# Mutating a minibinder against a cobalt transporter's substrate-binding protein

A tryptophan, with its broad indole ring, sits on a strand at the site studied here, followed two positions later by an arginine. The target is the substrate-binding protein of a cobalt ABC transporter from Nevskia, and the binder was a 75-residue minibinder. All structures and binding outcomes below were computed, not measured.

Target sequence: MSSPVRFRHLAVLGLLFAAGSSQAHQIWIEQDAKGAALYFGEFRLNLHEDSPGILDKLAKPAGLLIAADGEEQAVVLEKKTTEYVLASRATKGQSLLVEDLAYPVREARGELGLTGKMLWVPHARYVSDLAARKPKLALDIVPTGEAGAFRVYWNGEAVPGAKVEVVAMSGWSREVAADETGTIHALLPWRGRYLLLSHHTEKTPGEAGGKPYDFITHTSTLSFELAKGDQSPPVPPLAAPSL

Starting binder: SKKEELLKEGEVEFEYKGYYFNLQLLPLYDGKYYVPITIKEKDDKEKDTFNIHSHPSKDPEEVIDEALDLAIDFA

Predicted structure:
Amino acid sequence: MSSPVRFRHLAVLGLLFAAGSSQAHQIWIEQDAKGAALYFGEFRLNLHEDSPGILDKLAKPAGLLIAADGEEQAVVLEKKTTEYVLASRATKGQSLLVEDLAYPVREARGELGLTGKMLWVPHARYVSDLAARKPKLALDIVPTGEAGAFRVYWNGEAVPGAKVEVVAMSGWSREVAADETGTIHALLPWRGRYLLLSHHTEKTPGEAGGKPYDFITHTSTLSFELAKGDQSPPVPPLAAPSL
Amino acid sequence: SKKEELLKEGEVEFEYKGYYFNLQLLPLYDGKYYVPITIKEKDDKEKDTFNIHSHPSKDPEEVIDEALDLAIDFA
Repeated sequence: MSSPVRFRHLAVLGLLFAAGSSQAHQIWIEQDAKGAALYFGEFRLNLHEDSPGILDKLAKPAGLLIAADGEEQAVVLEKKTTEYVLASRATKGQSLLVEDLAYPVREARGELGLTGKMLWVPHARYVSDLAARKPKLALDIVPTGEAGAFRVYWNGEAVPGAKVEVVAMSGWSREVAADETGTIHALLPWRGRYLLLSHHTEKTPGEAGGKPYDFITHTSTLSFELAKGDQSPPVPPLAAPSL
Repeated sequence: SKKEELLKEGEVEFEYKGYYFNLQLLPLYDGKYYVPITIKEKDDKEKDTFNIHSHPSKDPEEVIDEALDLAIDFA
């Protein structure tokens, strides 16, 4: 019996399942022994968009390496079939960042509860360890140096109450809200890869590349790997590209 | 049945043993299907979502059978 009327929280249930559906894409960075790569897709579904295809919508992905002392170095990206390969790796205390400020204006068809013409600005940060980092991206999620504690920044200011989805590589996820200092406290139950994901929408119309938009949505990810902990549940099989 | 609804509608939602389940029958690029399973614990104050899935197969009934078994076993 799945009658919607029986659950006082039908709207909440439908929202939670709908919010977890295939409509909310992100970019993120993974690093392993072979190097670092940027993916476009859905981390929790193990979905990597390809070229030719939706990966080609990333118009000008721009890479940055930030050293522990704050020194910045541009990182070259090379497009492949299912990812961009980054020319640099992050080592202790470092971050790799990618953002695309030129993603084409498109029609939003209800993702995040929004409709109209959207300028979408994707951001990604990868950290090789969880030492504290200073923010850099317009929307940024950074480790604080304390286990499981991360802070959300918008234009360099902490964001109290910011919602962050914590996603394990197995597809487990939990939404948490930042406290008064902009800090979230994440449960990280297993070793393996994680993604923290947040959105920020500004309902300010404008133009980009001569195309009008009704609002801007920023999507930011923080990716990292935990080397210790309980064994992760299986990673989902590779999903097919959306198109 | 849940299997019939999934085959006909491509999606089914149900509650079983304190969990809410959403299953979707999704086509993959190479003519295969799989069934992602989204799971939420009823009354979970932590608001966890669990995402598991069947293995991909060209037989949609096989992937559905596996997914329903996985959902039941999860609970």

Mutations always refer to the binder, and each trial was built on the best design so far.

## 1. T49Y + H53M + P56Y

Binder Thr49, on the fifth strand, formed a backbone hydrogen bond with target Ser173, while His53 and loop residue Pro56 grazed target Pro237. Our model estimated that the three mutations diminished binding. No reliable pose emerged, so the cause was unclear, and they were dropped.

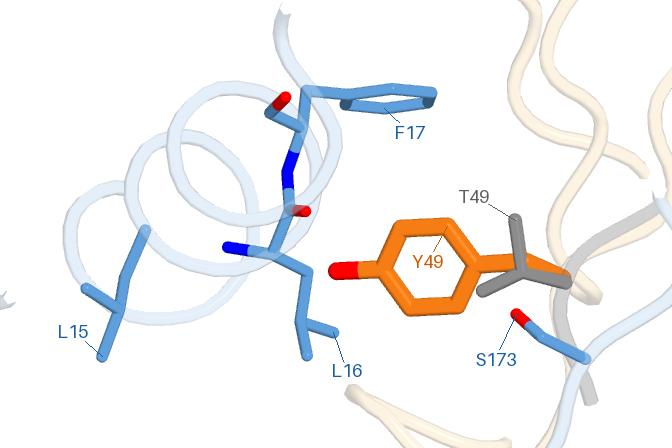
T49Y laid onto the earlier pose near target Phe17 and Ser173, with the old side chain gray, the new one orange and target residues blue. The close-ups each come from a single predicted structure, whose polar contacts are dashed; the discussion ignores those that don't recur across predictions.

## 2. D48I

Binder Asp48, on the same strand, lay against target Trp172 and formed a salt bridge with Arg174. The model suggested that D48I left affinity higher than before, and it was kept. In a shifted pose, Ile48 packed on both residues, although binder Glu46 lost its packing on Arg174. Covering the indole and the arginine's hydrocarbon stem was probably worth more than the lost charge pair.

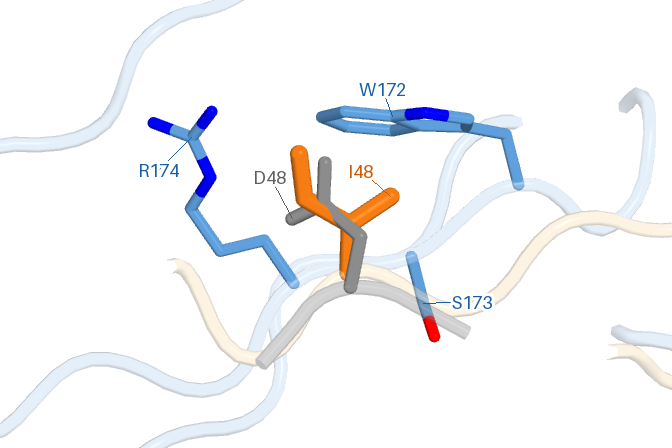
D48I beside target Trp172, Ser173 and Arg174.

## 3. F14V + Q24N + P27L

Binder Phe14 had no steady contact. On the second strand, Gln24 brushed target Leu45, and Pro27 packed on target Ala240 and shared a backbone hydrogen bond with it. In this model, the variant appeared worse at binding and was discarded. Leu27 kept the bond but not the packing, and binder contacts with target Leu13 and Phe17 disappeared. Either loss may have mattered.

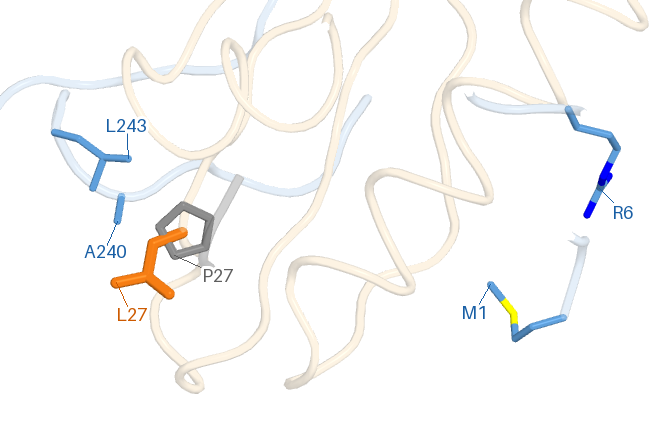
P27L near target Ala240 and Leu243.

## 4. L28S + Y29K + F50L

Binder Leu28 packed on target Pro237, loop residue Tyr29 on Leu238 through Pro241, and Phe50 on Trp172. This variant showed essentially no change in predicted affinity and was not adopted. Lys29 formed a salt bridge with target Asp50 and a backbone hydrogen bond with Leu238, Leu50 still met Trp172, and Ser28 made only glancing contacts. New polar interactions may have been offset by lost packing.

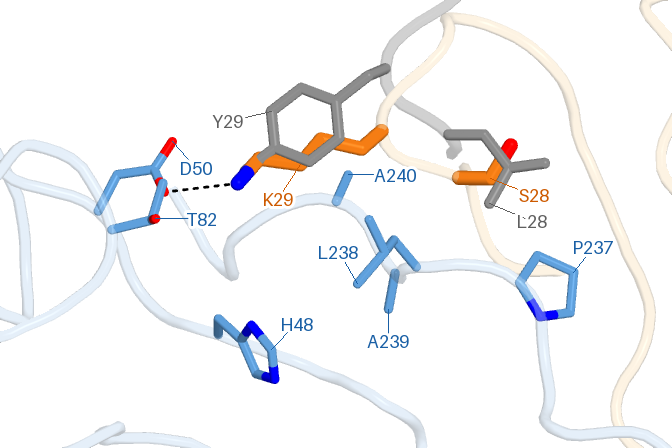
Y29K and L28S with target Asp50 and Pro237 through Ala240.

## 5. Y20R + P27D

Binder Tyr20, on the second strand, rested on target Leu16 and Phe17, while Pro27 held Ala240. The computed outcome was strongly negative for binding, and the pair was rejected. There was no dependable pose, but placing charges against nonpolar partners was a plausible cause.

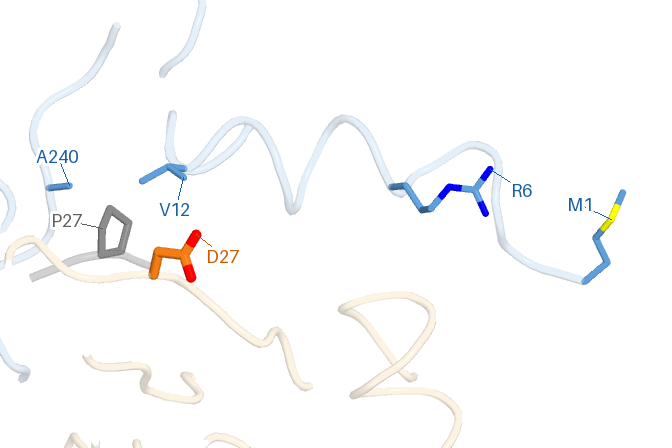
P27D near target Arg6, Val12 and Ala240.

## 6. P27K + H53K

Binder Pro27 lay on target Ala240, and His53 now packed on Pro237. Following these mutations, the target was predicted to be bound worse than by the best design so far, which stayed in place. Lys27 retained only the backbone bond, Lys53 found no steady partner, and binder Ile48 slipped off Trp172. Flexible, charged lysines probably fitted these nonpolar surfaces less well than rings had.

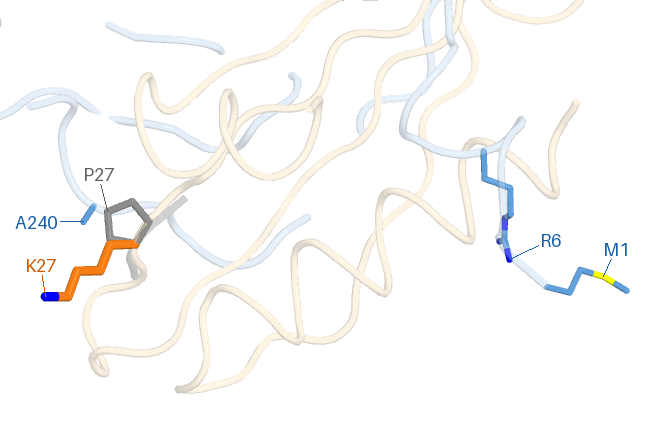
P27K near target Met1, Arg6 and Ala240.

## 7. T38W + K40S

On the binder's fourth strand, Thr38 skimmed target Phe17 and Lys40 packed against it. Our model estimated that the pair weakened binding, so it was set aside. Trp38 reached target Arg44, Leu45 and Gly171, but Ser40 lost contact, and binder Glu13 and Asn22 also left Phe17. The added bulk apparently did not make up for the other changes.

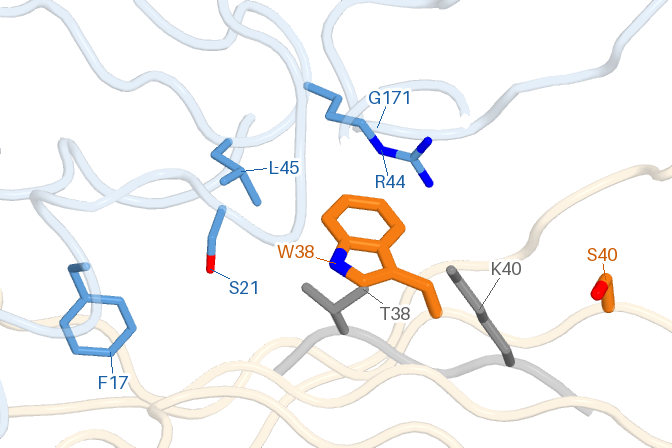
T38W and K40S with target Phe17, Arg44, Leu45 and Gly171.

## 8. L28S + H53Y

Binder Leu28 and His53 both packed on target Pro237. The model suggested that this pair raised affinity, and both mutations were carried forward. Ser28 made only light contacts, but Tyr53 spanned target Pro236 and Pro237, and binder Pro56 settled onto Pro237. Aromatic rings stack well on proline, making tyrosine the likelier contributor, though it was not tested alone. Binder Glu13 and Asn22 left target Phe17 here too, so that loss need not prevent a gain.

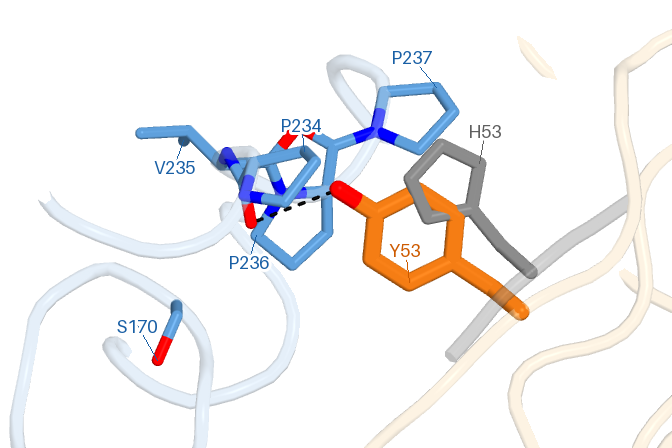
H53Y beside target Pro234, Val235, Pro236 and Pro237.

## 9. E46V

Binder Glu46, in the loop before the fifth strand, held target Arg174 through a salt bridge and a hydrogen bond from its own backbone. In this model, E46V appeared to leave the binder far worse at binding, and glutamate stayed. No credible pose remained. Valine cannot pair with arginine's charge, and with Asp48 already replaced, this salt bridge may have been especially important.

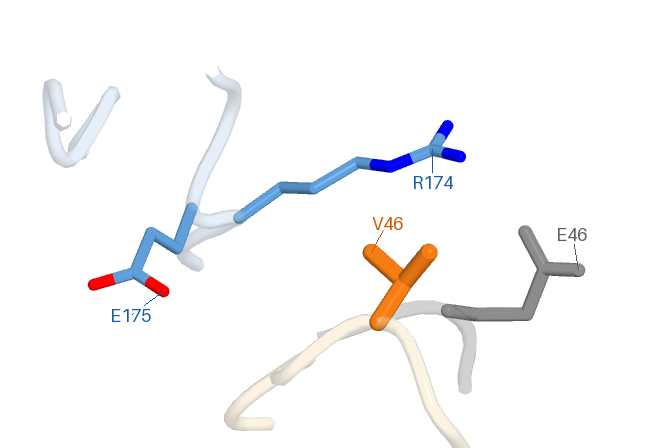
E46V laid onto the earlier pose beside target Arg174 and Glu175.

## 10. G10A + E15R

Neither binder Gly10, in a loop, nor Glu15, on the first strand, touched the target steadily. The variant showed a large loss in predicted affinity and was dropped. It had no reliable pose, and the old contacts offered no explanation. Replacing a loop glycine might have strained the binder's own fold.

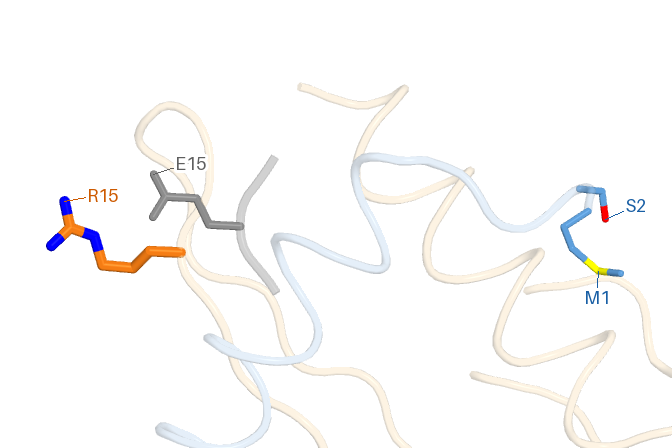
E15R near target Met1 and Ser2.

## 11. Y34E + T49M

Binder Tyr34, on the third strand, packed on target Pro237, and Thr49 paired with the backbone of Ser173. Computed against the best design so far, the outcome was sharply negative for binding, and neither mutation was kept. The binder took a different pose, with Glu34 forming a salt bridge to target Arg44 and Met49 just brushing Arg174. That bridge seemed a poor exchange for proline packing and strand pairing.

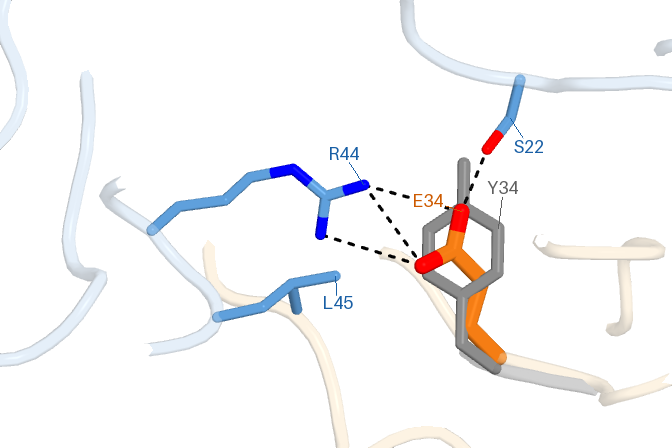
Y34E near target Arg44 and Leu45, with the old binder laid onto the new pose.

## 12. E13I + K42D + T49S

Binder Glu13 and Lys42 had no steady partners, while Thr49 bonded to target Ser173. Following these mutations, the target was expected to be bound far less well, and they were discarded. The pose was uncertain. Serine can make the same backbone bond, but it lacks the branching that helps threonine favor a strand.

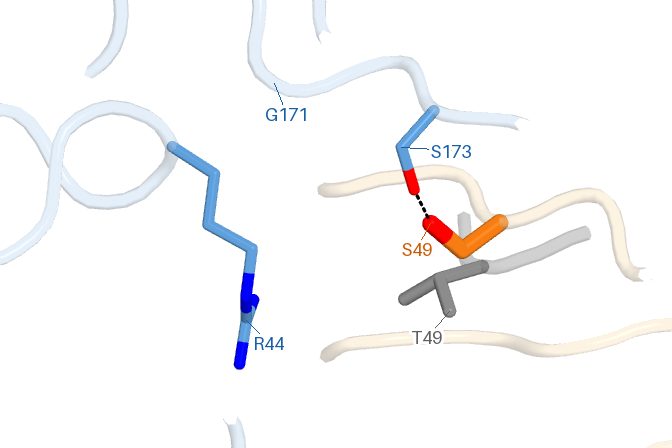
T49S with target Arg44, Gly171 and Ser173.

## 13. S28F + I48D + N51H

Binder Ser28 grazed target Leu238 and Ala240, Ile48 covered Trp172 and Arg174, and Asn51 packed on Gly171. Our model estimated that the set greatly diminished binding, so it was rejected. No trustworthy pose emerged. I48D reversed the favorable mutation of trial 2, and the two larger side chains may also have crowded the interface.

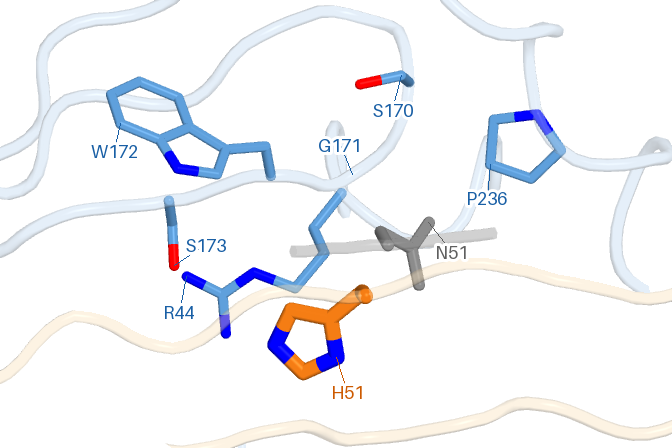
N51H with target Ser170, Gly171, Trp172 and Ser173.

## 14. V12H + K42R + T49S

Binder Val12, on the first strand, and loop residue Lys42 lacked steady contacts, while Thr49 still paired with target Ser173. The model suggested that affinity fell far below its previous level, and the variant was dropped. Again the pose was unresolved. T49S was shared with trial 12, which made it a suspect without isolating it.

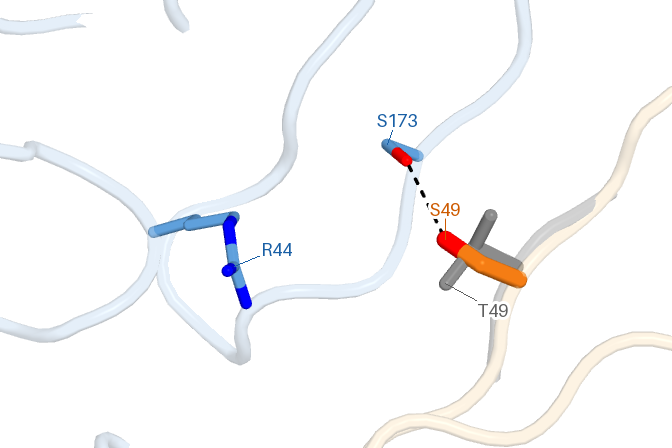
T49S near target Arg44 and Ser173.

## 15. K2L + Y29K

Binder Lys2, in the first helix, had no steady contact, and Tyr29 packed on target Leu238, Ala239 and Pro241. In this model, the pair appeared to leave the binder far better at binding, and both were kept. Leu2 packed on target Phe7 and His9, and binder Phe14 also met Phe7. Lys29 formed a salt bridge with target Asp50 and a backbone bond with Leu238. It had done so in trial 4 without a net gain, so the improvement may have depended on Leu2 or on other differences between those designs.

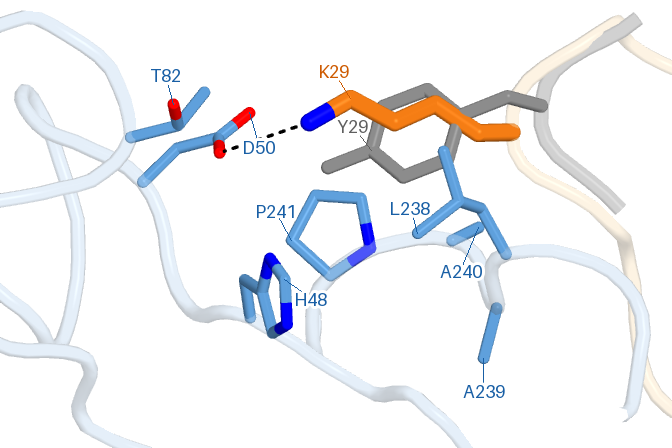
Y29K with target Asp50, Leu238, Ala239 and Pro241.

## 16. T38S + Y53W + P56T

Binder Thr38 packed on target Phe17, and Pro56 on Pro237. Tyr53 lay along target Pro234 through Pro237, hydrogen bonding to the backbone of Pro234 and Val235. The variant showed a gain in predicted affinity and was adopted. Trp53 covered the same four residues without those bonds, Thr56 stayed on Pro237, and Ser38 lost contact. As the pose shifted, binder Leu26 met target Leu45, and Lys47 gained a salt bridge with target Glu175. The broader ring may have helped, but the credit could not be divided.

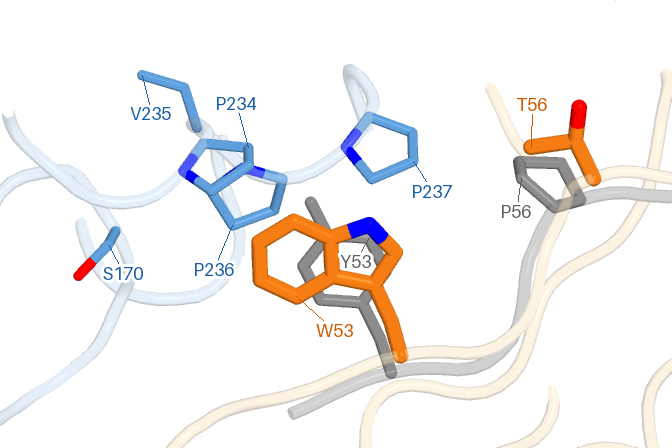
Y53W and P56T beside target Pro234 through Pro237.

## The best design overall

Trial 16 gave the best design, carrying K2L + L28S + Y29K + T38S + D48I + Y53W + P56T. It was predicted to bind far better than the start, with a confidently modelled interface.

Final binder: SLKEELLKEGEVEFEYKGYYFNLQLLPSKDGKYYVPISIKEKDDKEKITFNIWSHTSKDPEEVIDEALDLAIDFA

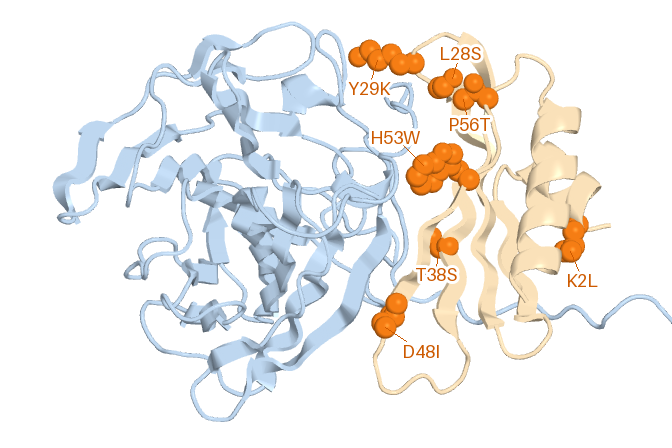
The final complex, with the target pale blue, the binder pale orange and side chains that differ from the start as orange spheres.

## What the target wants

The predictions favored a binder strand paired along target Gly171 to Glu175. That meant an acid at binder position 46 for Arg174, lysine at 47 for Glu175, and nonpolar side chains at 48 and 50 over Trp172. Thr49 and Asn51 were best left alone, although neither was mutated singly.

Along the target's proline-rich loop, they favored a large aromatic at binder position 53, with Tyr34 and Thr56 on Pro237, Pro27 on Ala240, and Lys29 reaching across to Asp50. Binder Leu26 and Pro36 supplied nonpolar cover for target Leu45.

Removing the acid at 46 was clearly disfavored. Combined mutations also argued against charges at 27, 34 and 53 and against aspartate at 48. Even positions with no steady target contact were not always safe to change.